# Substitutions in a minibinder against a Burkholderia dienelactone hydrolase domain

The target is a dienelactone hydrolase domain-containing protein from Burkholderia, and the sequence used may be one domain of it. Its site comprises an exposed strand around Arg15 and Phe17, a helix running from about Arg115 to Leu130, and nearby loops.

Target sequence: MTRYRDDTDVNGPIREFHGADDDYDPAPACAAYFERLQQAGRDATMTVFPHASHAFDMPYAMPTVVVKGAQTVRACRIVENESGELMNEATGAPFSFHDDCVQTDPHVGGNAQARDAAIVDVIAYLKTVLGGGGDAPGD

Starting binder, 87 residues: MRRRSATVLVRFRSPDGLRSVERLVRISLDEDGNLRVTRVARASAPDRPVRPFDDRNLRRQLKRLFGDGSDEGFSDFSFTVREVRDD

All structures and binding outcomes here are computed predictions, with no experimental backing. Every substitution is in the binder, and each mutant is compared with the reference, the best design so far.

## I27F + L29E

Binder Ile27 rests on target Leu126 and Leu130, and binder Leu29 on target Lys127 and Leu130. When I27F + L29E is introduced, predicted binding is weakened. No reliable pose emerges. A bulky ring or a carboxylate could each disturb this leucine patch.

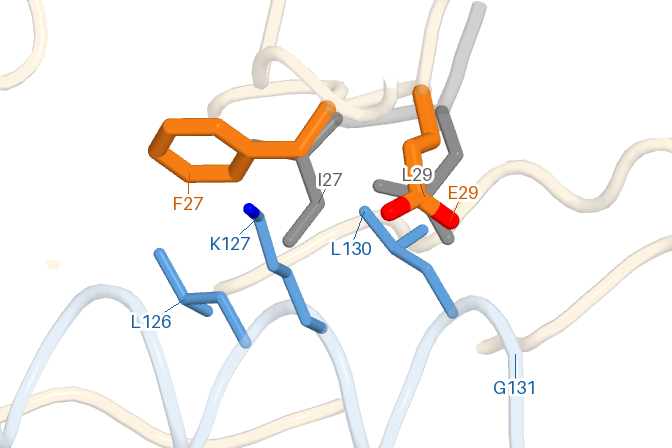
L29E and I27F near target Leu126, Lys127 and Leu130, with old side chains gray, new ones orange and target residues blue. Only one of the repeated predictions is pictured each time, with dashes for its possible hydrogen bonds; the text follows the consensus of the predictions, so the two can differ.

## R4F + G73L

Binder Arg4 lies against target Leu130, while binder Gly73 grazes target Met58. With both replaced, the complex is predicted to form far less readily. The binder has no dependable placement, and the two effects cannot be separated.

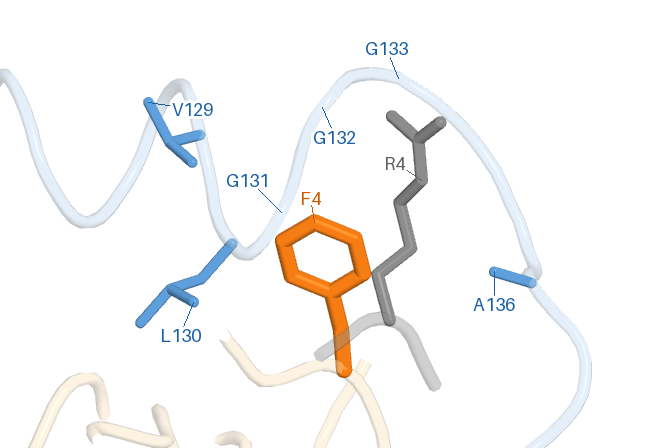
R4F beside target Val129, Leu130 and Gly131.

## P15G + S28L

Binder Pro15 packs against target Tyr24, and binder Ser28 brushes target Leu130. Carrying P15G + S28L, the binder is improved in predicted binding and becomes the reference.

Gly15 only skims target Tyr24 and His54, and Leu28 makes no lasting contact. Elsewhere, binder Arg13 gains a salt bridge to target Asp25, and binder Ala6 and Leu58 reach target Leu130 and Ile123, although some contacts with target Lys127 go. The benefit may be an indirect reseating, attributable to neither substitution alone.

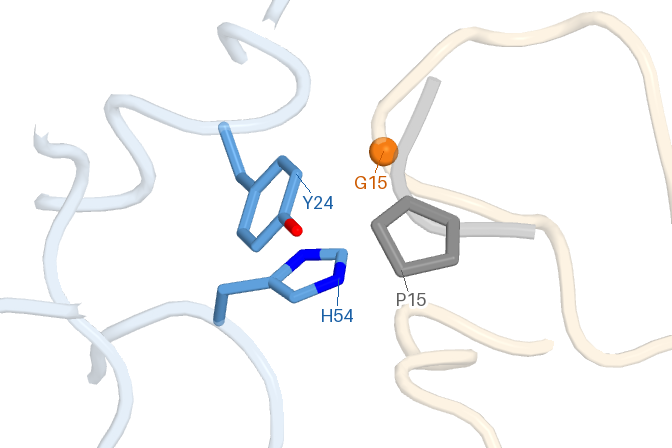
P15G beside target Tyr24 and His54.

## R82L

Binder Arg82 lightly touches target Asn11. When R82L is introduced, predicted binding is essentially unchanged, and the reference stays. Leu82 finds no regular partner, suggesting that this peripheral side chain contributes little.

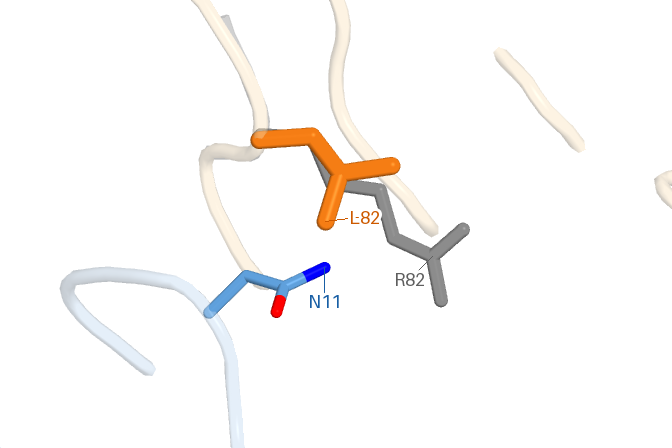
R82L near target Asn11.

## L18I + F79E

Binder Leu18 contacts target Thr2 and Phe97. Binder Phe79 pairs its backbone with target Arg15 and packs against that residue, Phe17, Val122 and Tyr125. With L18I + F79E, the complex is expected to form far less readily.

The pose shifts. Ile18 meets target Tyr4, Phe95 and Phe97, but Glu79 loses the backbone pairing and only grazes target Glu16 and Phe17. A charge in a hydrophobic site is the likelier cause, though it is not tested alone.

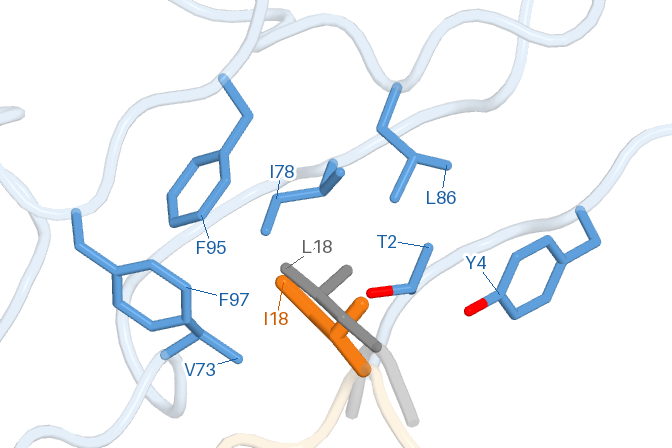
L18I among target Thr2, Tyr4, Phe95 and Phe97.

## D76T

Binder Asp76 touches target His18 and hydrogen-bonds to His54, but sits near the target's acidic Asp22 and Asp25. Carrying D76T, the binder is about unchanged in predicted binding, so the reference stays. Thr76 contacts target Glu16 and His18 and hydrogen-bonds to Asp22. Relief of repulsion may offset the lost histidine bond.

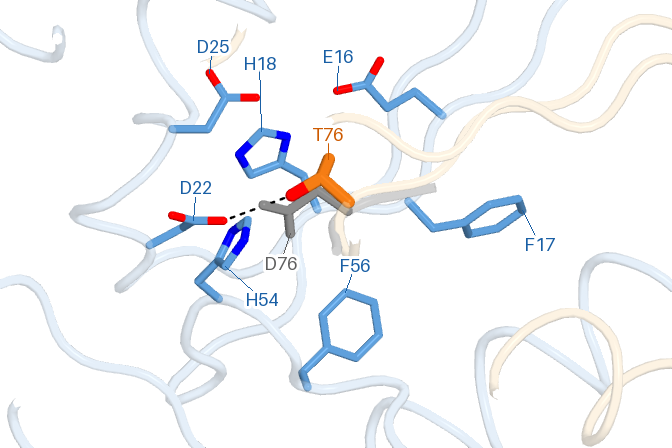
D76T near target His18, Asp22, Asp25 and His54.

## R4Y

Binder Arg4, on the first strand, packs against target Leu130 and hydrogen-bonds to its backbone. When R4Y is introduced, predicted binding is greatly weakened. No trustworthy pose remains. Arginine's flexible reach and hydrogen-bond donors probably suit the end of the target helix better than a rigid ring, which also fits the Phe4 mutant.

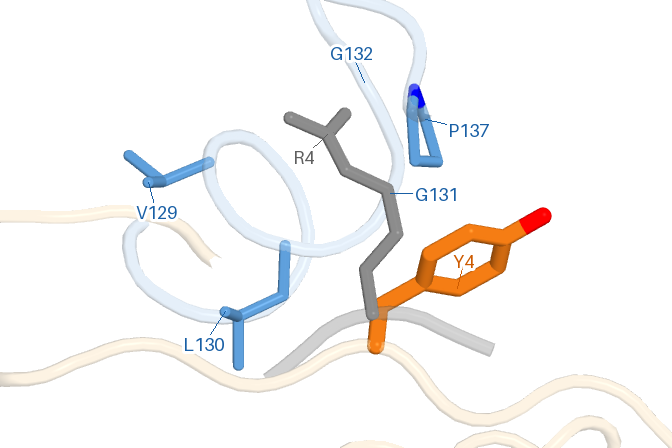
R4Y beside target Val129, Leu130 and Gly131.

## L29F + R59H

Binder Leu29 contacts target Leu130, and binder Arg59, in the helix, contacts target Ile119. With L29F + R59H, the complex is predicted to form less readily.

Phe29 spreads over target Leu126, Lys127 and Leu130, but binder Leu35 loses target Lys127. His59 scarcely reaches target Asp116 and Ile119, and binder Lys63 also leaves target Ile119. Crowding by the ring or looser helix packing could be responsible.

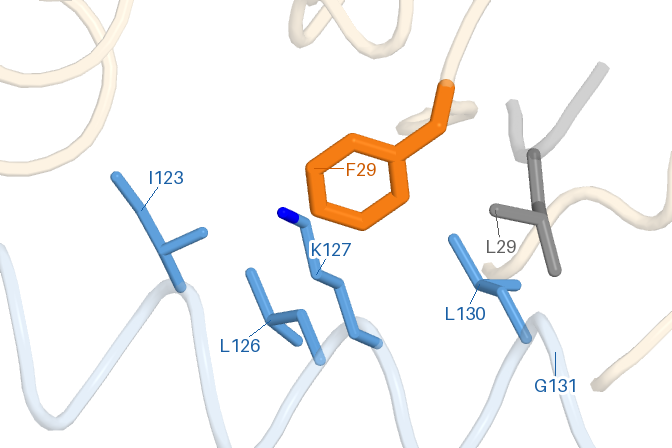
L29F against target Leu126, Lys127 and Leu130.

## F66P + S78T

Binder Phe66 covers target Asp57, Arg115 and Ile119, while binder Ser78 touches target Ile14 and Glu16. Carrying both substitutions, the binder is roughly unchanged in predicted binding, and neither is kept.

Pro66 has no stable target contact, while Thr78 retains target Ile14 and hydrogen-bonds to Glu16. Proline usually disrupts helices, so either this spot is forgiving or gains elsewhere compensate.

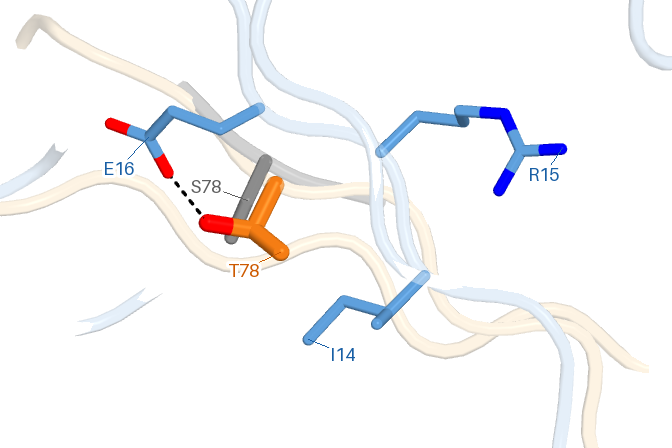
S78T beside target Ile14, Arg15 and Glu16.

## F79L

Binder Phe79, on the fourth strand, pairs with the backbone of target Arg15 and lies against Arg15, Phe17, Val122 and Tyr125. When F79L is introduced, predicted binding is greatly improved, giving a new reference.

Leu79 keeps the pairing and the packing on target Phe17 and Val122. Binder Phe77 now reaches target Val122 too, and binder Asp76 moves its hydrogen bond from target His54 to His18. A smaller side chain that remains hydrophobic, unlike glutamate, may let the strand settle more snugly.

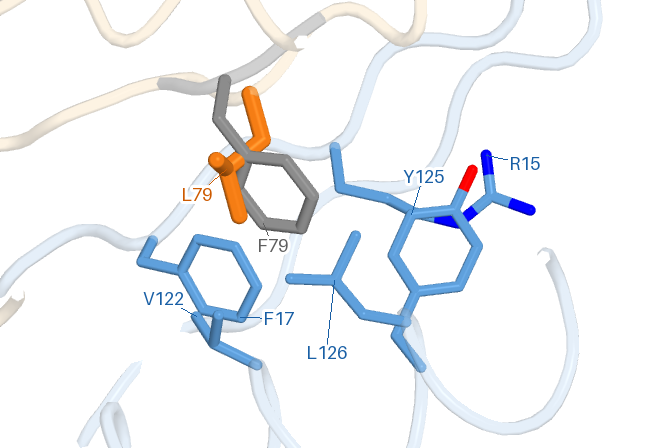
F79L among target Arg15, Phe17, Val122 and Tyr125.

## K63L

Binder Lys63, in the helix, leans on target Ile119. With K63L, the complex is expected to form more readily, and this mutant becomes the reference.

Leu63 packs against target Pro59, Arg115 and Ile119. It probably suits these nonpolar surfaces better and removes a positive charge near target Arg115, although binder Arg59 now approaches that arginine.

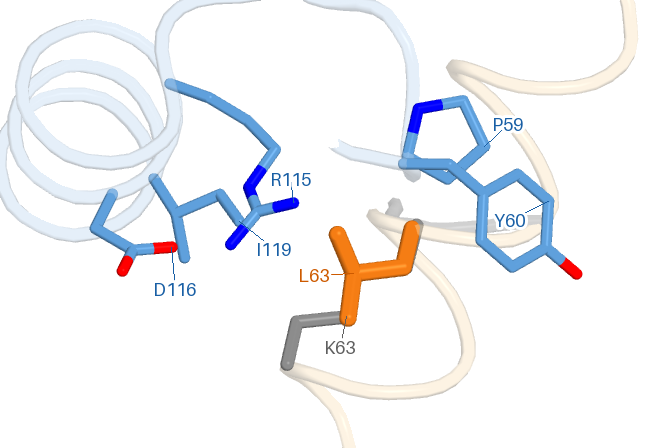
K63L against target Pro59, Arg115 and Ile119.

## L58I

Binder Leu58 sits on target Ile123. Carrying L58I, the binder is essentially unchanged in predicted binding, and the reference stays. Ile58 keeps the same partner, so either branching pattern seems acceptable.

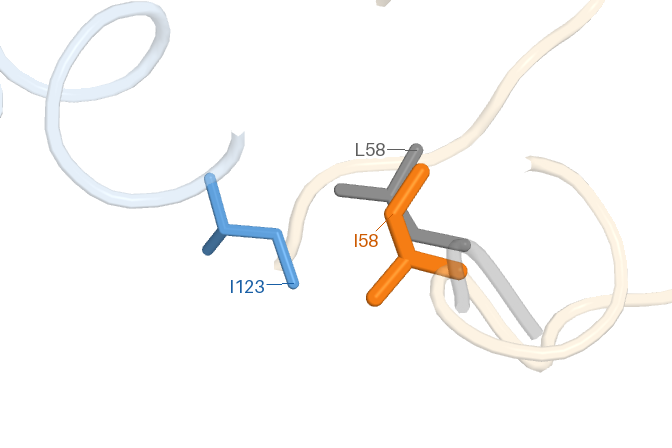
L58I beside target Ile123.

## I27T

Binder Ile27, on the second strand, packs against target Leu126 and Leu130. When I27T is introduced, predicted binding is sharply weakened.

Thr27 hardly reaches either leucine. Binder Ala6 and Leu35 lose target Leu130, and binder Arg4 loses its hydrogen bond there. Threonine is branched like isoleucine but smaller and polar, suggesting that a well-fitted aliphatic side chain holds this cluster together.

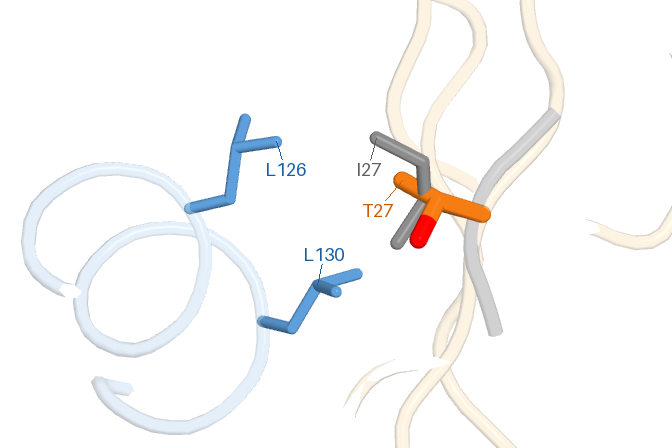
I27T beside target Leu126 and Leu130.

## I27K + S78T

Binder Ile27 contacts the same leucines, and binder Ser78 touches target Ile14. With I27K + S78T, the complex is predicted to form far less readily. No convincing pose is found. Thr78 appeared earlier in a neutral mutant, so suspicion falls on placing lysine's charge against the leucines.

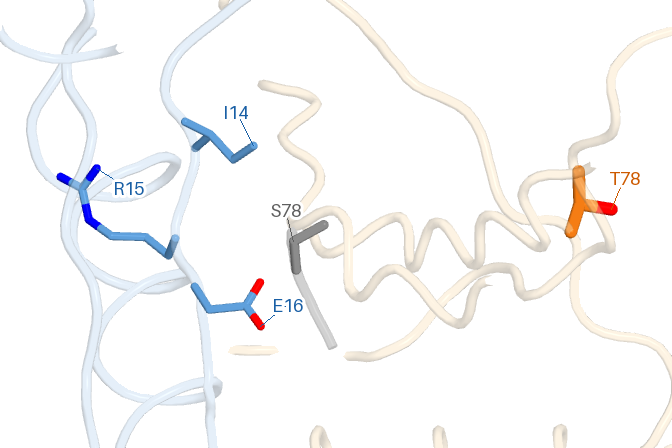
S78T near target Ile14, Arg15 and Glu16, with the mutant laid onto the earlier design's pose.

## D16Y

Binder Asp16, in a loop, contacts target Val73 and Phe97. Carrying D16Y, the binder is impaired in predicted binding. Tyr16 lies against target Tyr24 instead, and the salt bridge from binder Arg13 to target Asp25 disappears. The larger ring may displace the loop.

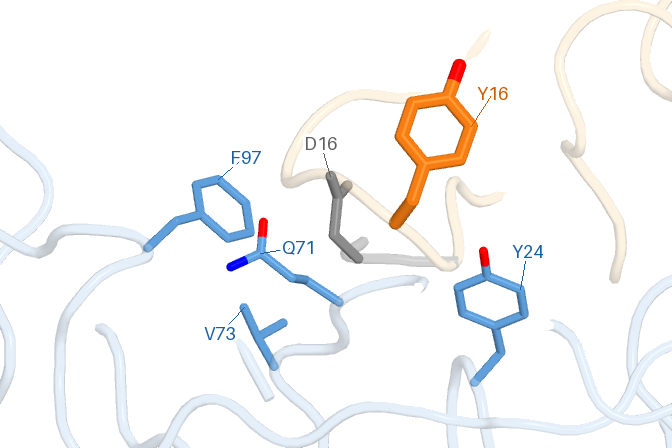
D16Y among target Tyr24, Val73 and Phe97.

## L28Y

Binder Leu28 only brushes target Leu130. When L28Y is introduced, predicted binding is greatly weakened. Tyr28 is just as marginal, so its own target contacts do not explain the result. An indirect shift is possible, since binder Arg4 loses its hydrogen bond to target Leu130 and binder Ala6 its packing there.

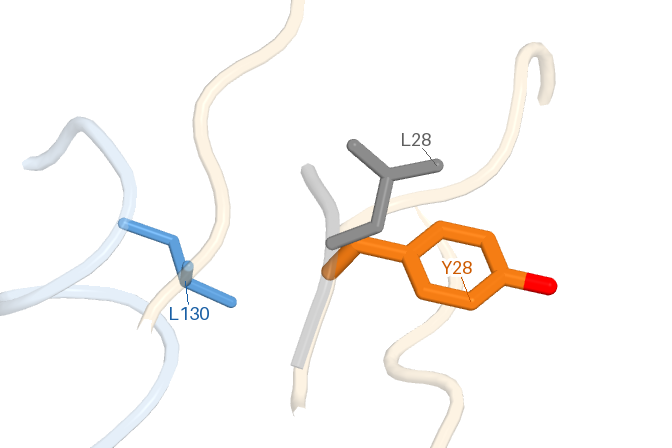
L28Y near target Leu130.

## What the target wants from a binder

The best design carries P15G + S28L + K63L + F79L. Its interface is confidently modelled, and its predicted binding is far better than at the start.

Final binder: MRRRSATVLVRFRSGDGLRSVERLVRILLDEDGNLRVTRVARASAPDRPVRPFDDRNLRRQLLRLFGDGSDEGFSDFSLTVREVRDD

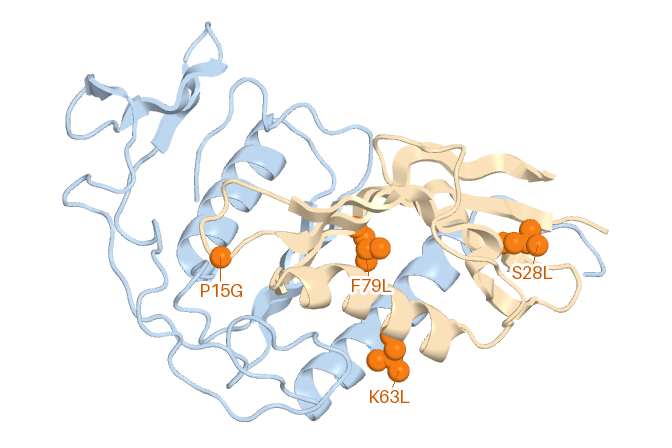
The final complex, with the target pale blue, the binder pale orange and side chains that differ from the start as orange spheres.

The predictions favor a binder strand whose residues 77, 79 and 81 pair with the backbone of target Phe17, Arg15 and Pro13. At binder position 79, leucine suits target Phe17 and Val122 better than phenylalanine.

Along the target helix, they favor aliphatic packing: binder Leu63 at target Ile119, leucine or isoleucine at binder position 58 against target Ile123, and binder Ile27, flanked by Leu29 and Leu35, on the target's Leu126 and Leu130 patch. Binder Arg4 adds a hydrogen bond at the helix end. Binder positions 76 and 82 tolerate the changes tried, as do 66 and 78 when changed together.

The predictions argue against threonine at binder position 27, tyrosine at 4, 16 or 28 and, less directly, charges at 27 or 79. Fit appears to matter more here than side-chain size or breadth of contact.